Client: The target is a response regulator receiver domain-containing protein from Xanthomonadaceae.

Target sequence: MNILLIEDDEIKGGQLHDFIAQAYPHATLRWERSFSSGLRSIVSAETFDALILDMSLPDNDLGEMDGSGEETFAGRDLLSQMKFRGVSIPTIVVTMFDNFGKGESRVSLEELGASLIRQFSPMLRGVVYYSIAKEGWRASLKKYLDALKGEL

Starting minibinder: MSFEDIARQMEALFKKHYEEAGNRFSEELYNELAYLFSRYARSEGHDPKEIEAQKAYIRRKYLR

Predicted complex (target, then binder):
């Protein structure tokens, strides 16, 4: 099973990478750390059986890109690129709970997840909440990856 | 990835969808593709002026 991981956070990406390597020791895992390298892998001749995709909500870290101060999701833009290009890799979004609004952000993240499912299914198979402090994401991610492995 | 390769991908994708829509220019299609193209080209470190020139070229060519 060939797995593509797109995640720029070294801590989150490292935990995802280590979990996948341990749970699926025979899987081939490629870890891309940027939107551009991730997209390059997606459009390459290499075939992937699963994509694990970060939706992270960075502040505008490129400064004056659009001047909004609010960044859209790099992961959403990658899903749009795939849809527009007709590239259909079974995808699992792994997202972190937002720290800048507790109750409202939690509701907003759930609404975002539902919107992503509506817009990108069946390519998007699910959304997993990641937390450094909680282990629940491992079981959720394993459930999706086991289902994809069974489809091979 | 070179700007030329990204620009070719943009035009190929736009042309494909444009033809599927009956060779009619769609502002919605153009705006979505132009956004995705700009996102990709910028992520590869390309010059914003070149990016805007490519967007304008596509609009000019297909808007007639």
């Amino acid at each position: 099973m060939n797995i593509l991981l797109i995640e720029d956070d070294e801590i989150k990406g490292g935990q995802l990478h280590d979990f996948i390597a341990q749970a699926y020791p025979h899987a081939t895992l490629r870890w891309e750390r940027s939107f551009s390298s991730g997209l390059r892998s997606i459009v390459s001749a290499e075939t992937f059986d699963a994509l694990i995709l970060d939706m992270s909500l960075p502040d505008n870290d490129l400064g004056e890109m659009d001047g909004s101060g609010e960044e859209t999701f790099a992961g959403r833009d990658l899903l749009s690129q795939m849809k527009f290009r007709g590239v259909s890799i079974p995808t699992i979004v792994v997202t972190m709970f937002d720290n800048f609004g507790k109750g409202e952000s939690r509701v907003s993240l759930e609404e975002l997840g539902a919107s992503l499912i509506r817009q990108f299914s069946p390519m998007l198979r699910g959304v997993v909440y990641y937390s450094i402090a909680k282990e629940g994401w491992r079981a959720s991610l394993k459930k999706y990856l086991d289902a994809l492995k069974g489809e091979l | 990835m070179s700007f030329e390769d990204i620009a070719r991908q943009m035009e190929a994708l736009f042309k494909k969808h444009y033809e599927e829509a009956g060779n009619r220019f769609s502002e919605e299609l153009y705006n979505e593709l132009a956004y995705l193209f700009s996102r990709y080209a910028r992520s590869e470190g390309h010059d914003p002026k070149e990016i805007e020139a490519q967007k304008a070229y596509i609009r000019r060519k297909y808007l007639r």

Consultant: All the structures and binding effects here are predicted, not measured.

Client: What do the binder mutations L13A and E44Q do?

Consultant: The mutant ranks far worse than the starting design, with no reliable pose. Originally, L13 lies against target F84 and R85, and E44 forms a salt bridge with target R40. Either loss could be responsible.

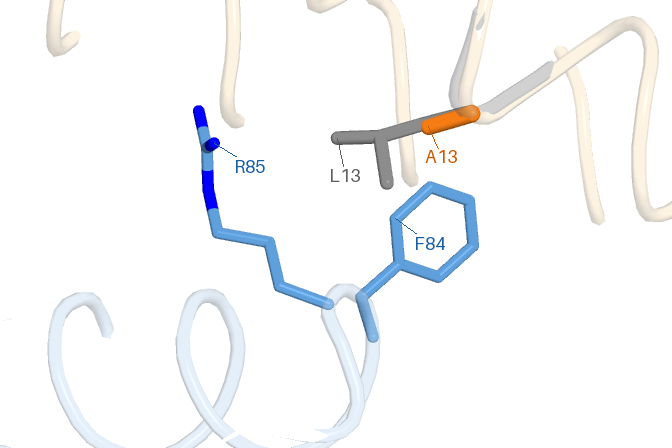
L13A near target F84 and R85, overlaid on the earlier pose, with the old side chain gray, the new one orange and target residues blue. In every panel, a dashed line is a polar contact in that particular model; the text goes by what most predictions agree on, which may be fewer bonds.

Client: And R39K?

Consultant: Predicted affinity falls sharply, and the binder's placement becomes uncertain. On its second helix, R39 rests against target F35 and pairs with target D77. Lysine keeps the charge, so arginine's reach and flat tip probably matter.

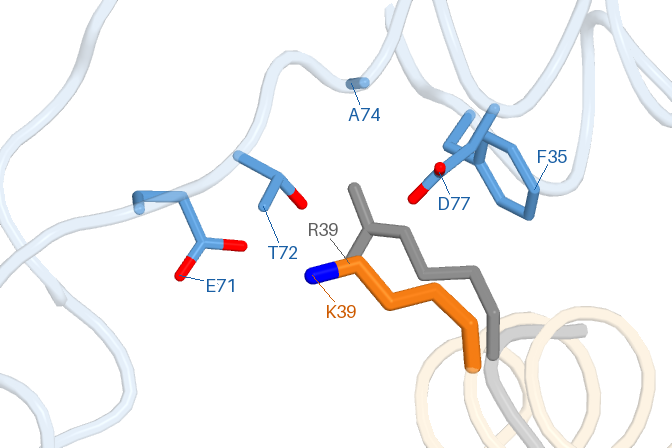
R39K overlaid on the earlier pose, near target F35, A74 and D77.

Client: What about Q9E with L13A?

Consultant: This ranks better and becomes the current lead. On the first helix, a hydrogen bond from Q9 to target R85 becomes a salt bridge from E9. A13 still touches target F84, which binder M10 now reaches too. Charge pairing plausibly helps, and alanine is evidently tolerated in this combination.

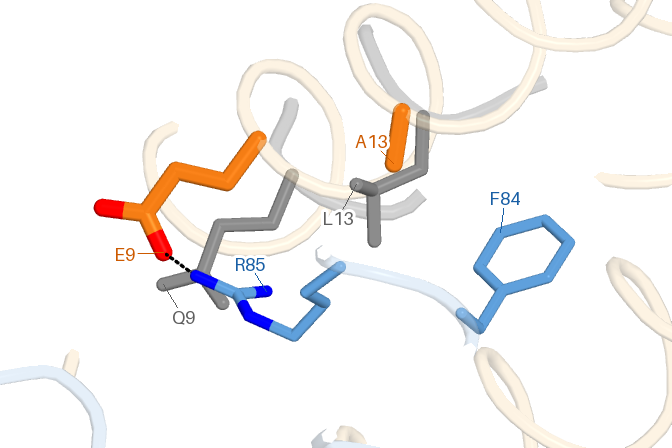
Q9E and L13A with target F84 and R85.

Client: E9S and M10K?

Consultant: The predicted effect is strongly negative, with no dependable pose. Serine gives up the salt bridge to target R85, while lysine puts a positive charge where methionine meets that arginine and target F84.

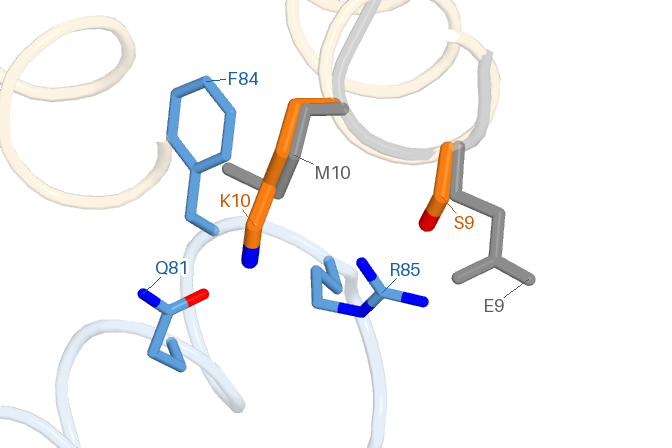
E9S and M10K overlaid on the earlier pose, near target Q81, F84 and R85.

Client: How do M10Y, Y35R and Y40F fare?

Consultant: The mutant is predicted to bind more tightly, and all three carry forward. Y10 keeps methionine's contacts and adds a hydrogen bond to target Q81. Binder R35 trades tyrosine's packing and hydrogen bond for a salt bridge with target D77. Binder F40, like the tyrosine before it, touches target L39. The credit cannot be divided.

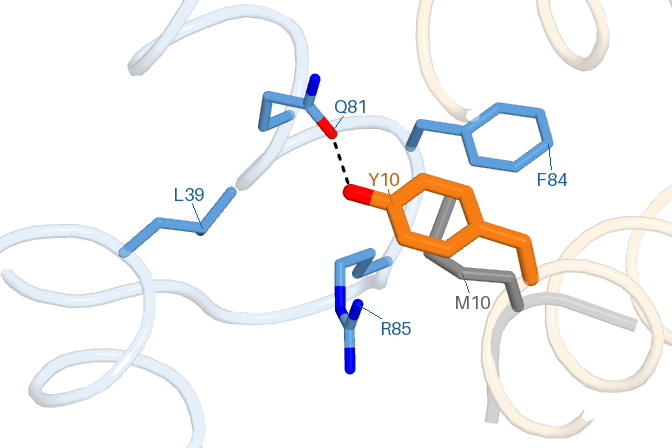
M10Y with target Q81, F84 and R85.

Client: R35N with F40L?

Consultant: It ranks far below the current lead and has no trustworthy pose. Asparagine cannot form a salt bridge with target D77, and leucine may cover target L39 less well than a ring.

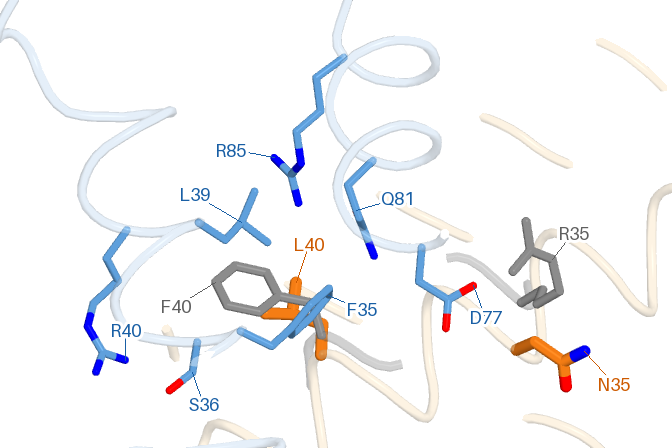
R35N and F40L with target F35, L39, R40 and D77.

Client: What does H17K do?

Consultant: Predicted affinity drops steeply. H17, on the first helix, lies against target F84 and hydrogen-bonds to its backbone. Lysine makes no lasting contact, and binder E32 and L36 also leave F84. The histidine appears to secure this patch.

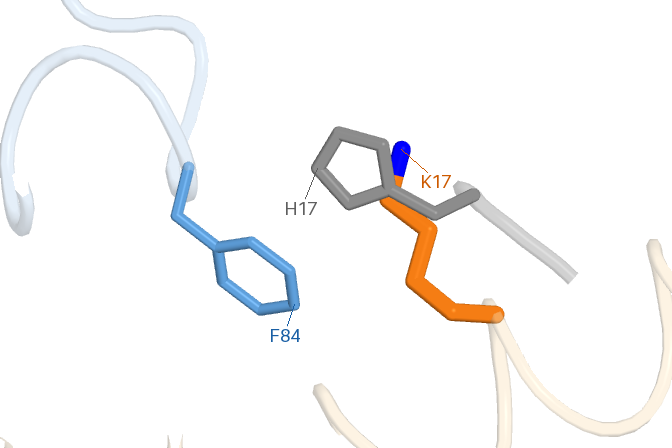
H17K beside target F84.

Client: Y10F, L29Y and L36Q?

Consultant: This mutant ranks much worse, with no clear placement. F10 lacks the hydroxyl for bonding to target Q81, and Q36 makes polar a side chain nestled against target S80, Q81 and F84. L29 only grazes F84, but its replacement could contribute too.

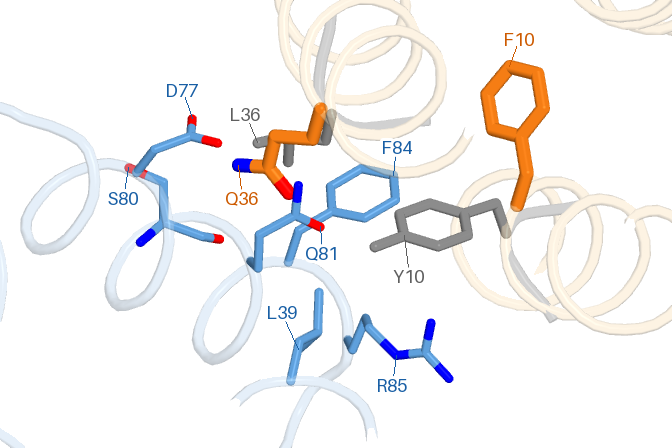
Y10F and L36Q overlaid on the earlier pose, near target S80, Q81, F84 and R85.

Client: What about Y10M with A13I?

Consultant: It is predicted to bind much more weakly. I13 reaches target R85 as well as F84, but M10 loses tyrosine's hold on Q81, F84 and R85. Methionine makes contact when residue 13 is alanine, so the bulkier neighbor may displace it.

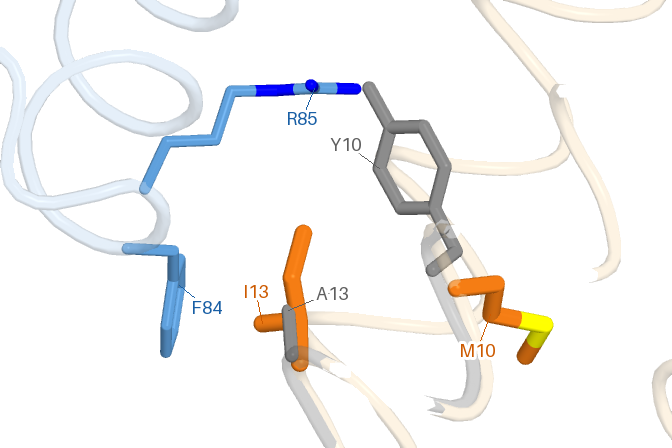
Y10M and A13I near target F84 and R85, with the old binder overlaid on the new pose.

Client: And L33Y?

Consultant: Predicted affinity rises, making this the current lead. Tyrosine, like leucine, meets target F84 from the second helix. Elsewhere, binder Y10 gains a hydrogen bond to target R85, A13 touches R85, and binder F40 reaches target R40. The ring may seat both helices more snugly.

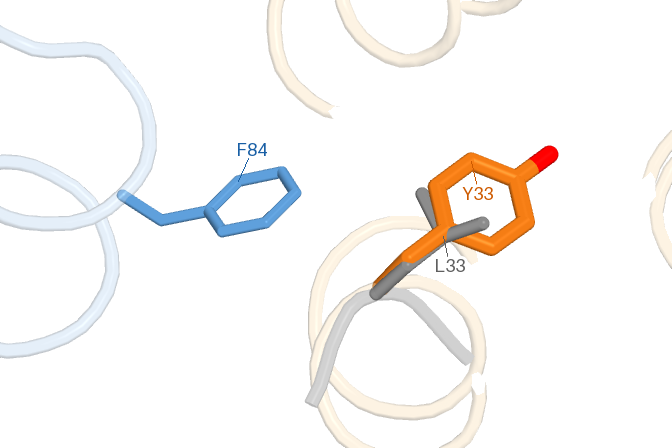
L33Y beside target F84.

Client: M1Y, E9R and L29M?

Consultant: The predicted effect is large and negative. Y1, at the binder's tip, adds contact with target V43, and M29 sits closer to target F84. However, R9 replaces the salt bridge to target R85 with a like charge, and Y10 loses its bond there. Repulsion is the likeliest cause.

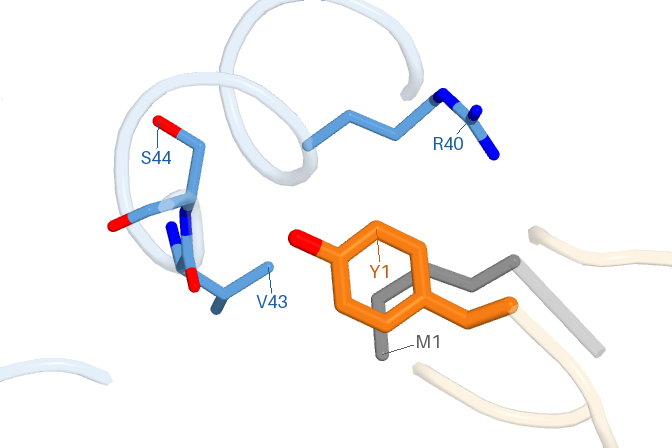
M1Y with target R40, V43 and S44.

Client: How about Y10L, L36Q and E44Q?

Consultant: Together they rank far worse. L10 still touches target F84 and R85 but loses tyrosine's hydrogen bonds. Q36 bonds to the backbone of target S80, while Q44 reduces the salt bridge with target R40 to a hydrogen bond. The new bonds apparently fail to compensate.

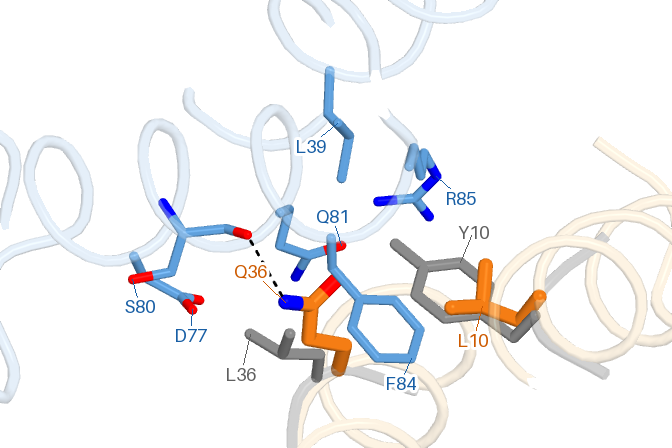
Y10L and L36Q with target S80, Q81, F84 and R85.

Client: Y10S with Y33V?

Consultant: Predicted binding is far weaker. S10 only brushes target F84 and loses the bonds to target Q81 and R85, while V33 still touches F84. Replacing both rings with small side chains probably leaves this patch poorly covered.

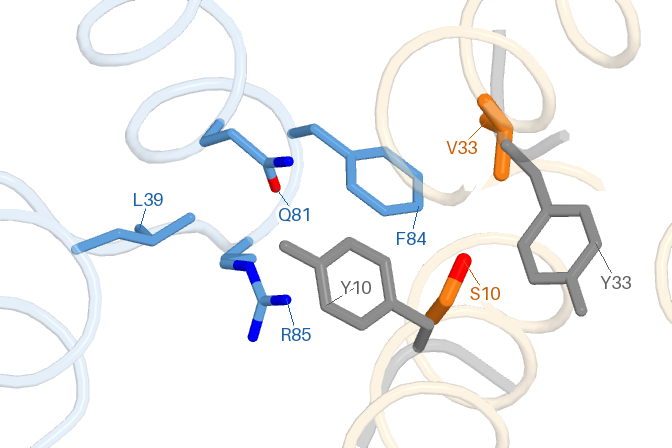
Y10S and Y33V with target Q81, F84 and R85.

Client: What happens with R39Y?

Consultant: It ranks worse. Tyrosine stays against target F35 but gives up the salt bridges that R39 now makes with target D59, D66 and D77. The penalty is milder than for lysine in the starting design, which suggests that a flat shape counts alongside charge.

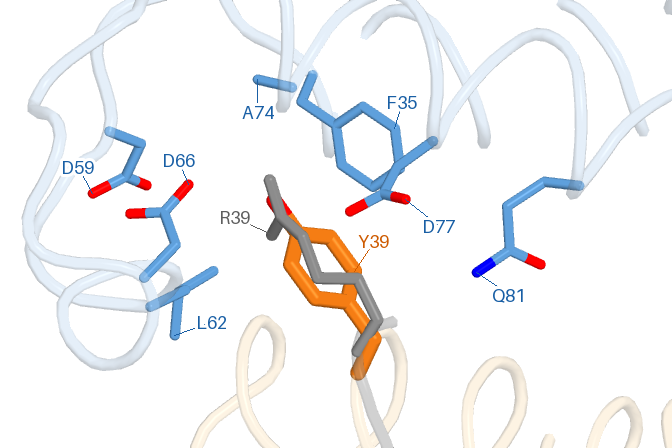
R39Y with target F35, D59, D66 and D77.

Client: E9N, L36G and F40D?

Consultant: Predicted affinity falls greatly, and no convincing pose emerges. N9 forfeits the charge pairing with target R85, G36 removes a central side chain and may loosen the helix, and D40 brings an acid toward nonpolar target L39.

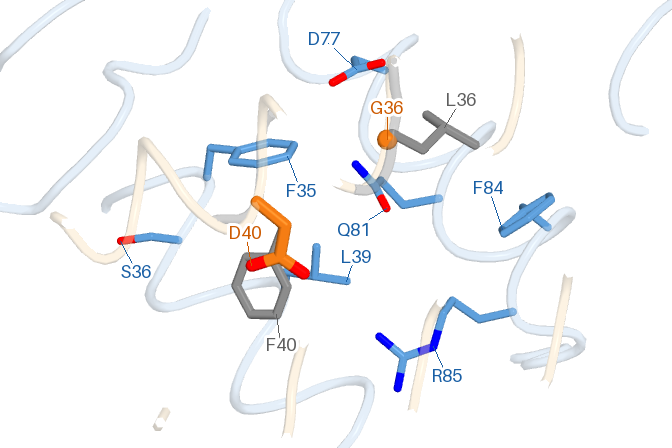
L36G and F40D overlaid on the earlier pose, near target L39, Q81 and F84.

Client: And M1Y, R39Y and F40W?

Consultant: The predicted effect is negative. Y39 hydrogen-bonds to target D59 but lacks arginine's salt bridges. Y1 shifts from target R40 to V43, and W40 keeps target L39 but loses R40. The extra bulk does not make up for R39Y.

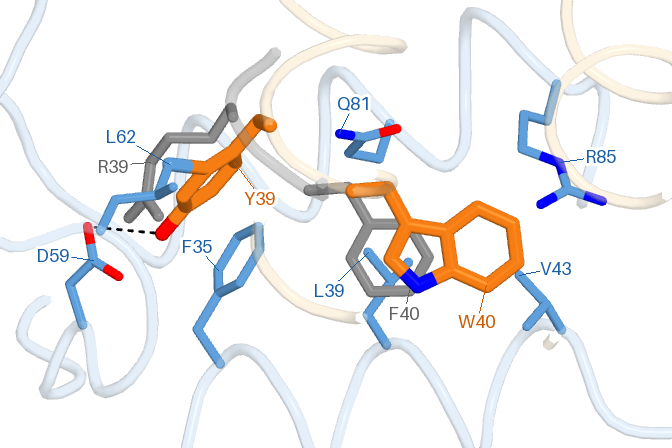
R39Y and F40W with target F35, L39, V43 and D59.

Client: Which design is best overall?

Consultant: The current lead, carrying Q9E, M10Y, L13A, L33Y, Y35R and Y40F. It ranks far better than the starting design, and its interface is predicted with confidence.

Final sequence: MSFEDIAREYEAAFKKHYEEAGNRFSEELYNEYARLFSRFARSEGHDPKEIEAQKAYIRRKYLR

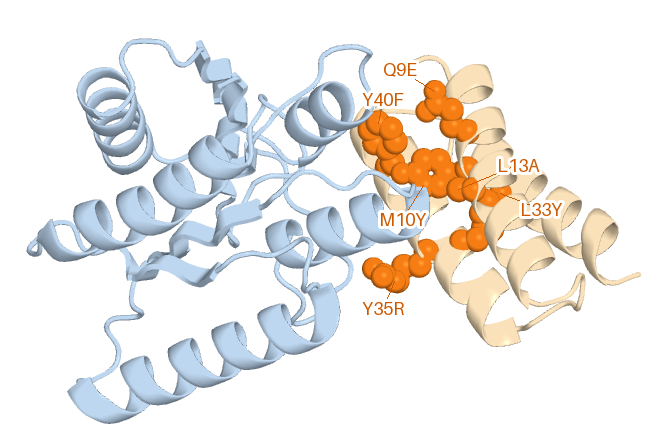
The final complex, with the target pale blue, the binder pale orange and side chains that differ from the start as orange spheres.

Client: What does this target want from a binder?

Consultant: The predictions favor enclosing target F84 with binder Y10, H17, Y33 and L36, alongside a small A13. Rings that also hydrogen-bond suit positions 10 and 17. Around that core, they favor complementary charges: binder E9 for target R85, E44 for target R40, R35 for target D77, and R39 for target D59, D66 and D77. Binder F40 supplies nonpolar cover for target L39.

The clearest things to avoid are replacing H17 with lysine, or R39 with lysine or tyrosine. Combined mutations also argue, less directly, against positive charge near target R85, losing the tyrosine at binder position 10, glutamine or glycine at 36, and an acid at 40.